# Editing a nanobody against an RNA 2',3'-cyclic phosphodiesterase

The target is an RNA 2',3'-cyclic phosphodiesterase from Nitrososphaerota, possibly a single domain of that protein. The site of interest is built mainly from strands and loops, and it mixes aromatic and polar side chains with several arginines.

The target sequence is: MGESRMKRELIRTFIAVDFDNPAIVSKVQDVQRELINSGIAMKPVEPQNLHVTLWFLGEIDQGRLNLVLENAGKVVFKPFDLKVEGVGYFPGGSRINVIWLGIKDPENGLKNILDQLLKKLTKLGFRYDERGFTPHLTIGRVKFIRDKQSAIQKLNKLRDLYFGEQHVDSFKVKKSTLTSRGPIYTDLLVVRAEGV

The starting binder, a 120-residue nanobody, is: EVQLVESGGGVVQPGRSLRLSCAASGFTISDYEMHWVRQAPGKGLEWIGNIYTDGITNYNPSLKSLVTISRDDSTNTLYLQMNSLRAEDTAIYYCARLYDDGVNYFYDYWGKGTLVTVSS

The two are predicted to dock like this:
Amino acid sequence: MGESRMKRELIRTFIAVDFDNPAIVSKVQDVQRELINSGIAMKPVEPQNLHVTLWFLGEIDQGRLNLVLENAGKVVFKPFDLKVEGVGYFPGGSRINVIWLGIKDPENGLKNILDQLLKKLTKLGFRYDERGFTPHLTIGRVKFIRDKQSAIQKLNKLRDLYFGEQHVDSFKVKKSTLTSRGPIYTDLLVVRAEGV
Amino acid sequence: EVQLVESGGGVVQPGRSLRLSCAASGFTISDYEMHWVRQAPGKGLEWIGNIYTDGITNYNPSLKSLVTISRDDSTNTLYLQMNSLRAEDTAIYYCARLYDDGVNYFYDYWGKGTLVTVSS
């Protein structure tokens, strides 16, 4: 009787759209190199990890993950384009921890996907917190900066840079595994748009 | 279960000081980068500042001389000291826990907020 509780494996899960347009990836890499060459020591995000997170579900057990996979697979959407423009950073002020690109959703494609996910998953007990949500594409994790004022001026000059458009014909449910060398993301489900 | 509960808000006169608290449960507060964020009526969110796991703080430059963030590890509580309050400091104040794996960077848990009203 109840001697020890079997430890359930928790899966760190999130729902995201990948950014794989070769022209955008090339421009991201150019900006990463430009920022590094300007004295911002950062770990650039690898091309395979470029994404925008729609919903971070956190650490969930296999049963809850199965509910996510089942319900995410029922989302129906048409392909759309996202605009990639602007360079910013978190948290702000004189501290630069993460450098990101801004994402515009003029066709409401991300909004439509998220609205369907909200409808399906919140009634199953999954929480979504919309506070502070602004779609963004992380491109680098800053280690240190020799001259912070110079770095801020450089970033400000890039704040309106246009990178192009990402065609979106799928979104994914992903597993995150943290390693000493950074996160490894594994696609658990690919949900394709109609006609794809 | 992770929870963050802000307290200490209320109505204060301009020029006064106020200290807000954020009680954390379900995790050790010193293991995470913690942030304060506020939202004035009809406005977007405004980042106030953060405290790193090692205790170093970082502030929004427009607020730097007016605010101080601190942490008491023995009570698992985050604090925001605000000085020389003005009407434009009227807002709901939130504490938030940062999730940061080097690629994903966002607040994974928020408090419900505490309202501060500065009225003359």

All structures and binding outcomes here are computed predictions, not measurements. Residues are numbered sequentially along each chain, without an antibody numbering scheme. Each design makes one edit to the baseline, the best binder so far, and is compared with it.

## Y52F

What does Y52F do to binding? It enhances predicted binding.

In CDR2, the binder's Y52 hydrogen-bonds to target N97. Without the hydroxyl, the ring lies against target R95 instead, and binder N58 gains hydrogen bonds to the target backbone at G92 and S94. The edit may let CDR2 settle more closely against this loop. Y52F joins the baseline.

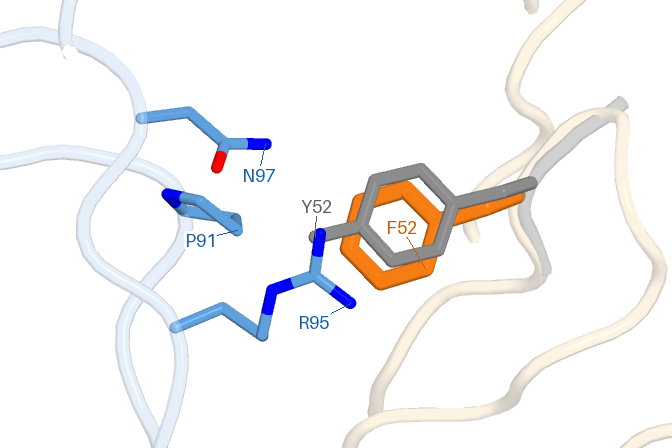
Y52F is shown with the old side chain in gray, the new one in orange, and target P91, R95 and N97 in blue. In every panel, a dashed line is a polar contact in that particular model; a bond that most other predictions lack is treated as absent in the text.

## D100A

Does the D100A design gain or lose affinity? It is predicted to lose affinity.

The binder's D100, in CDR3, forms a salt bridge with target R141. Alanine is short and uncharged, and makes no lasting contact. Nearby, binder V103 gives up target P183 and touches target H51. The missing charge pair is the likeliest cause, and D100 stays.

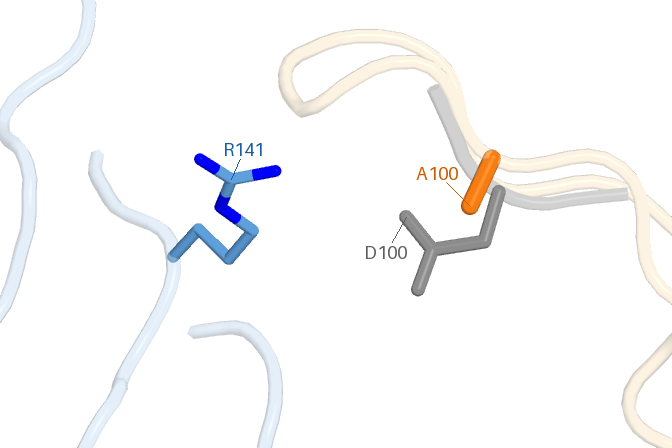
D100A is shown beside target R141.

## D100G

Does D100G cost us anything in binding? Yes, modelled binding weakens.

Glycine also removes the salt bridge to target R141. Binder H35 and L98 take over from binder Y105 against target F90, and Y105 gains a backbone hydrogen bond with target H136, but these shifts apparently do not compensate. Together, alanine and glycine suggest that the acidic group matters here. The baseline is unchanged.

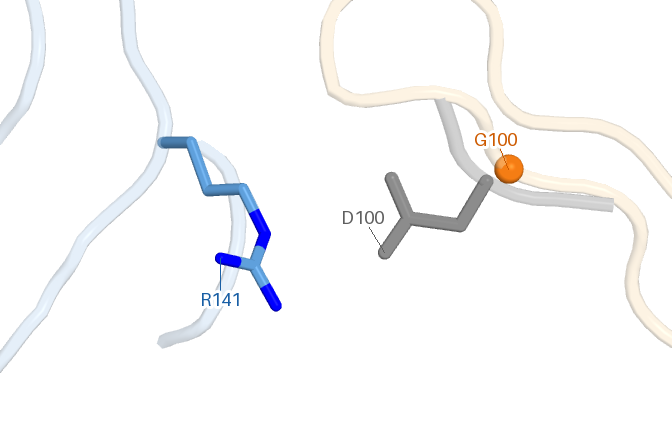
D100G appears with target R141.

## D101M

What is the binding consequence of D101M? Predicted binding is greatly reduced.

In CDR3, the binder's D101 rests against target P183 and hydrogen-bonds to target Y185. With methionine, no reliable arrangement of the complex emerges, so there are no new contacts to interpret. A longer, nonpolar side chain may be a poor substitute for a compact acid here. D101 is retained.

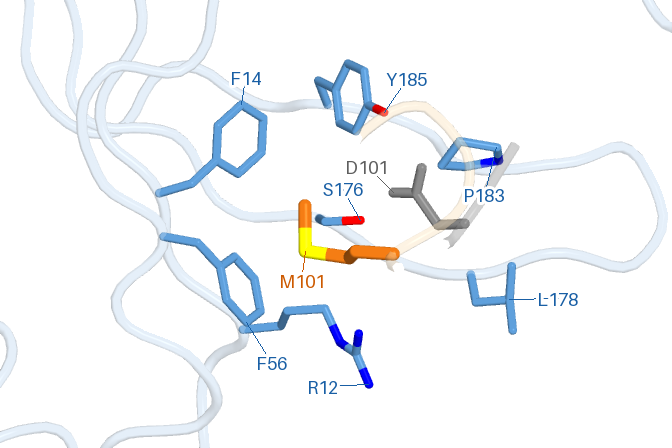
D101M is shown among target residues including R12, P183 and Y185.

## N58Q

Is affinity gained or lost with N58Q? Much of the computed affinity is lost.

The binder's N58, in CDR2, hydrogen-bonds to target G92 and S94, including their backbone, and leans on target R95. Glutamine keeps the R95 contact and hydrogen-bonds to it, but loses G92 and S94. Binder W47 and P61 also let go of target G92 and G93, respectively. The extra methylene probably puts the amide out of register with the loop, and N58 stays.

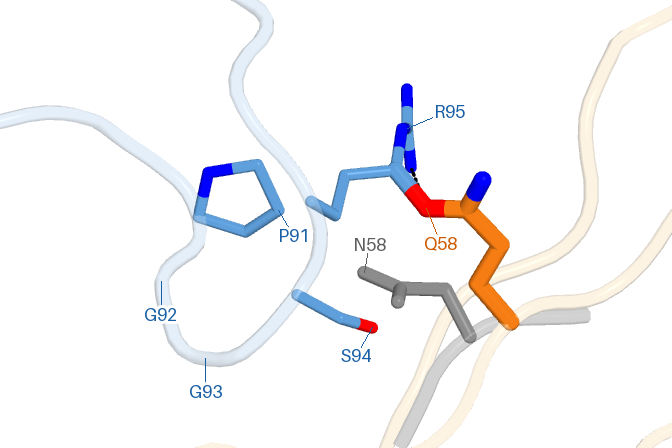
N58Q is shown against the target loop from P91 to R95.

## N104F

Is there a binding cost to N104F? No, the design gains predicted binding.

The binder's N104, in CDR3, hydrogen-bonds to target H51 and T53. Phenylalanine trades these bonds for contact with target F14, F56 and S176. Binder D101 also gains a salt bridge to target R12, while binder L45, Y99 and D101 lose packing against target R131, R12 and P183, respectively. Nesting a ring among aromatic neighbours seems to outweigh the losses. The baseline becomes Y52F+N104F.

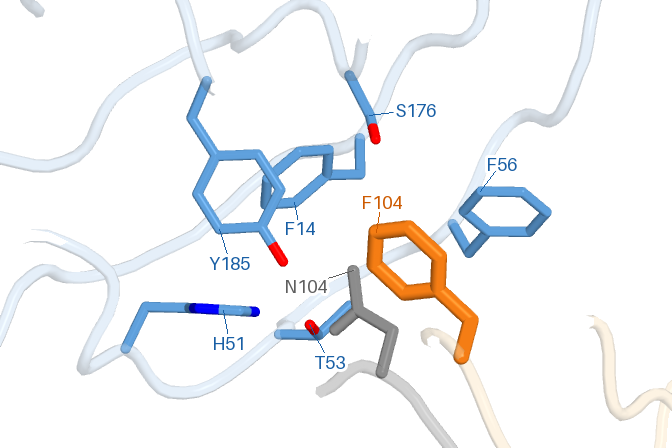
N104F is shown among target F14, H51, T53, F56, S176 and Y185.

## F106L

How does F106L affect binding? It reduces modelled binding.

Both side chains at this CDR3 position touch target F56, though leucine may cover that ring less well. The design also shifts elsewhere: binder E33, W47 and N50 engage target R95, while binder N58 loses its hydrogen bonds to target G92 and S94. Either effect could contribute. F106 remains in the baseline.

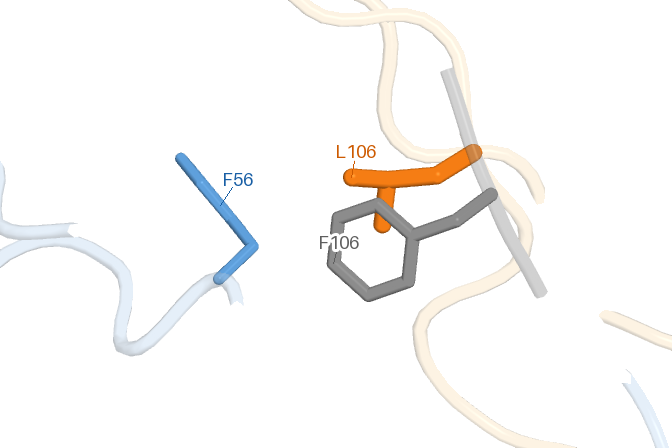
F106L appears next to target F56.

## E33Y

Does E33Y raise or lower affinity? It sharply lowers predicted affinity.

The binder's E33, in CDR1, only grazes target P91, and the tyrosine design cannot be placed on the target with any certainty. So light a contact does not explain so large a loss. Added bulk or lost negative charge might be responsible. The edit is dropped.

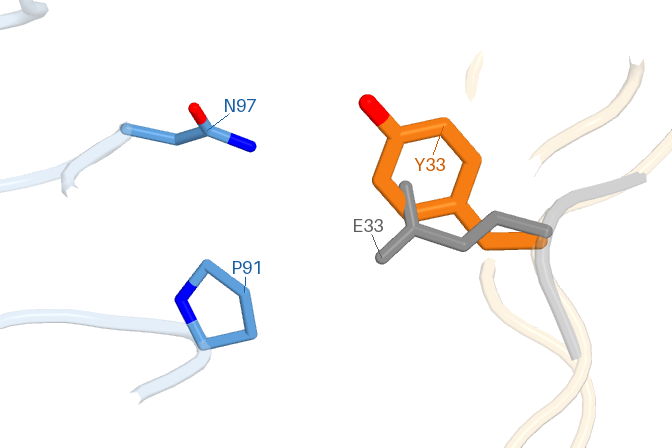
E33Y is laid onto the baseline's pose, near target P91 and N97.

## Y99V

Do we give up any binding with Y99V? Yes, a great deal of computed binding is lost.

In the baseline, the binder's CDR3 residue Y99 hydrogen-bonds to target R12 and lies against target F56. Valine holds no stable contact with the target, probably because it is too short to reach. A new contact between binder V103 and target Y185 apparently does little to offset this. Y99 is kept.

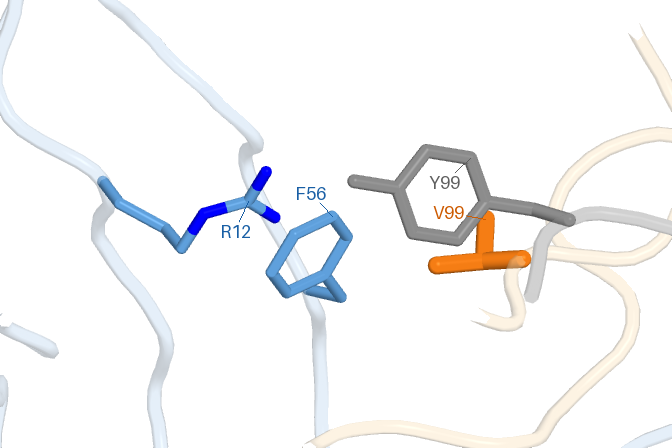
Y99V is shown with target R12 and F56.

## F52K

What happens to binding with F52K? It is predicted to decrease.

The binder's F52 rests against target R95, and lysine puts a positive charge beside that positive arginine. Binder N58 loses its hydrogen bonds to target G92 and S94, although binder H35, W47 and G102 gain contacts with target P91, R95 and R141, respectively. Losing the ring may unsettle the loop, with repulsion a possible added penalty. F52 stays.

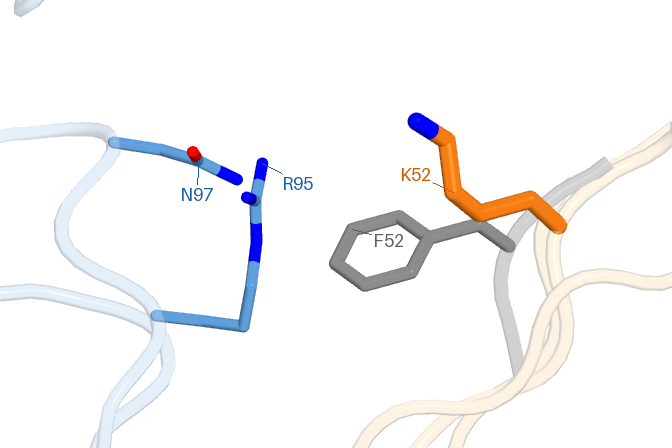
F52K is shown near target R95 and N97.

## V103E

Does the V103E design gain or lose affinity? It gains predicted affinity.

In the baseline, the binder's CDR3 residue V103 touches target P183. Glutamate keeps that contact, forms a salt bridge with target R12, hydrogen-bonds to target S176 and Y185, and lies along the Y185 ring. Binder G102 also gains a backbone hydrogen bond to target R141, and binder F104 reaches target T53. An arginine and nearby hydroxyls are natural partners for a carboxylate, which likely explains the gain. The baseline becomes Y52F+V103E+N104F.

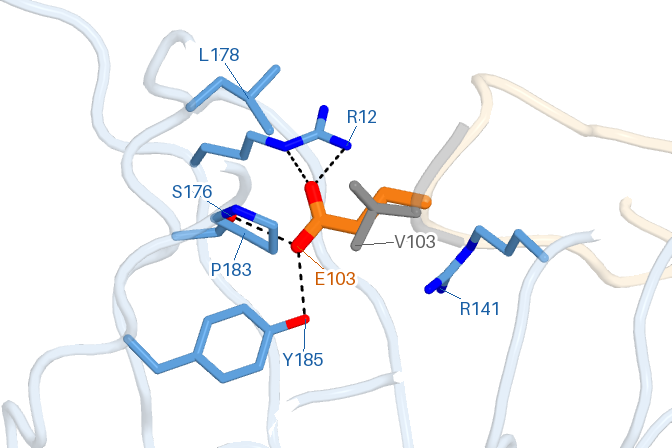
V103E is shown among target R12, R141, S176, L178, P183 and Y185.

## F104I

Does F104I cost us anything in binding? Yes, modelled binding falls steeply.

The binder's F104 fits against target R12, F14, T53 and F56, whereas isoleucine reaches only F14 and F56. Hydrogen bonds from binder G102 to target R141 and from binder Y109 to target R127 also disappear. Hydrophobicity alone seems insufficient without the breadth of a flat ring. F104 is retained.

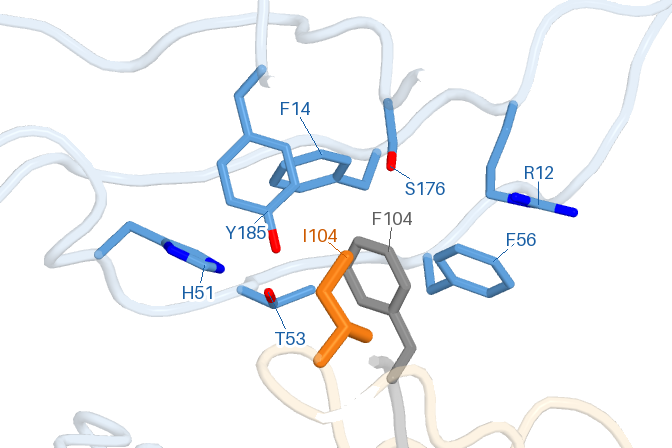
F104I appears among target residues including R12, F14, T53 and F56.

## Y107D

What does Y107D mean for binding? Predicted binding is much weaker.

The binder's Y107, in CDR3, only brushes target F90, yet the aspartate design finds no dependable position on the target. The contacts leave this unexplained. The tyrosine may support the shape of CDR3, or a charge may be unwelcome beside the target's F90 ring. The baseline keeps Y107.

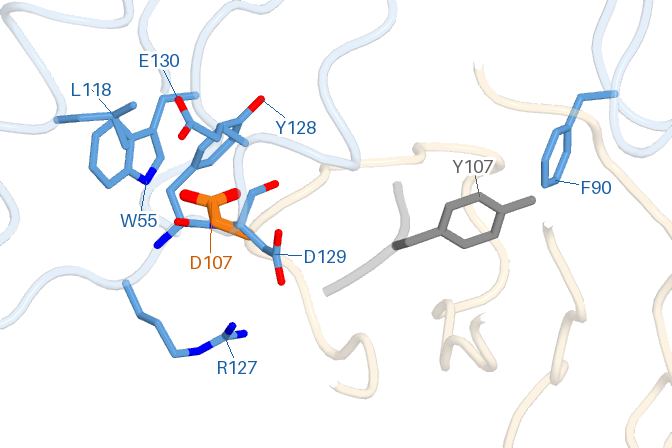
Y107D is laid onto the baseline's pose, among target residues including W55, F90, R127 and D129.

## F104Y

Does affinity rise or fall with F104Y? Computed affinity falls by a large margin.

Tyrosine keeps the ring's contacts with target F14, T53 and F56 and adds hydrogen bonds to target H51 and T53, but loses target R12. Binder E33, H35 and E103 gain contacts with target R95, P91 and L178, respectively, while binder N58 loses its bonds to the target backbone at G92 and S94.

Both asparagine and tyrosine at binder position 104 hydrogen-bond to target H51 and T53, and both fare worse than phenylalanine. Those bonds may not repay the cost of burying a polar group. F104 stays.

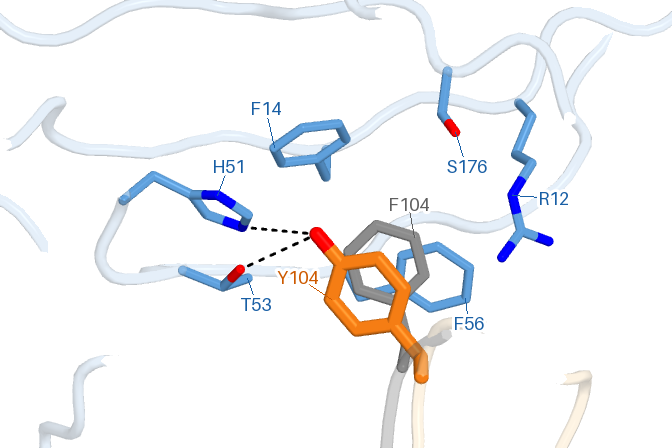
F104Y is shown with target R12, F14, H51, T53, F56 and S176.

## F52E

Is any binding given up with F52E? Yes, predicted binding declines.

Glutamate replaces the ring's contact with target R95 by a salt bridge. Binder H35 gains contact with target P91, and binder Y105 with target N97, but binder N58 again loses its hydrogen bonds to target G92 and S94. Since either charge fares worse than phenylalanine, as does tyrosine, a nonpolar ring that leaves N58 in place seems to matter more than charge pairing. The edit is not carried forward.

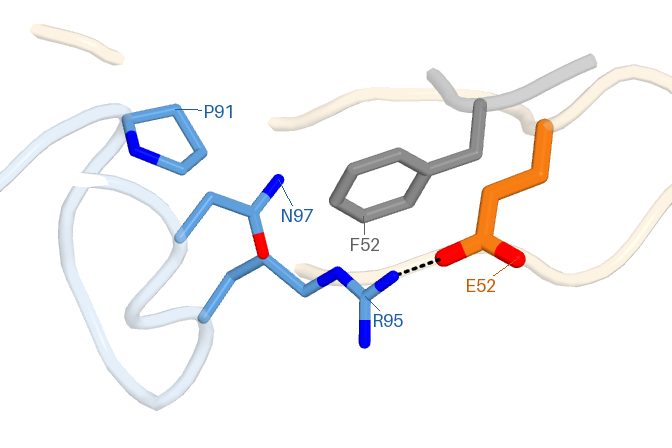
F52E is shown beside target P91, R95 and N97.

## Y52F+V103E+N104F

The best design overall carries Y52F+V103E+N104F. It is predicted to bind far better than the starting nanobody, and its interface is modelled with confidence.

Its sequence is: EVQLVESGGGVVQPGRSLRLSCAASGFTISDYEMHWVRQAPGKGLEWIGNIFTDGITNYNPSLKSLVTISRDDSTNTLYLQMNSLRAEDTAIYYCARLYDDGEFYFYDYWGKGTLVTVSS

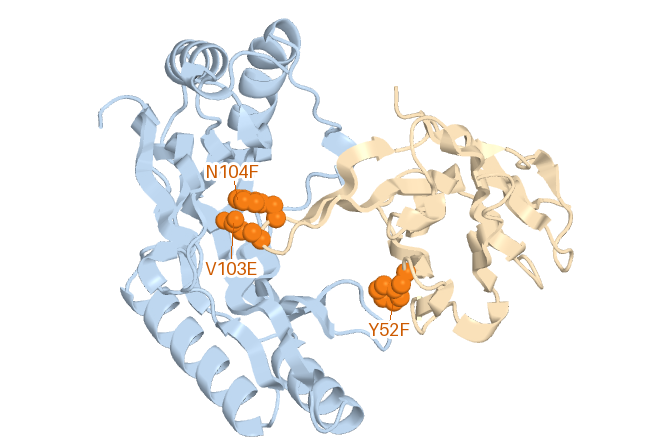
The whole final complex is shown with the target in pale blue, the binder in pale orange, and the side chains that differ from the start as orange spheres.

## What this target wants from a binder

The predictions favor a CDR3 that combines acids with aromatic rings. Binder D101 and E103 pair with target R12. Aspartate is also preferred at binder position 100, although its early salt bridge to target R141 is absent from the final interface. Binder position 104 does best with phenylalanine against target F14 and F56, while binder Y99 and F106 also present rings to F56.

At the target loop from P91 to R95, the predictions favor a nonpolar ring at binder position 52 and the short amide of binder N58. Binder Y105, Y109 and the framework residues W47 and W110 extend the interface, but no edit tests them.

The predictions argue against charging binder position 52, lengthening 58, removing the CDR3 acids, swapping the CDR3 rings for aliphatic side chains, or adding a hydroxyl at 104. They also favor keeping binder E33 and Y107, however light their contacts. A new hydrogen bond or salt bridge is best judged alongside what the rest of the interface loses.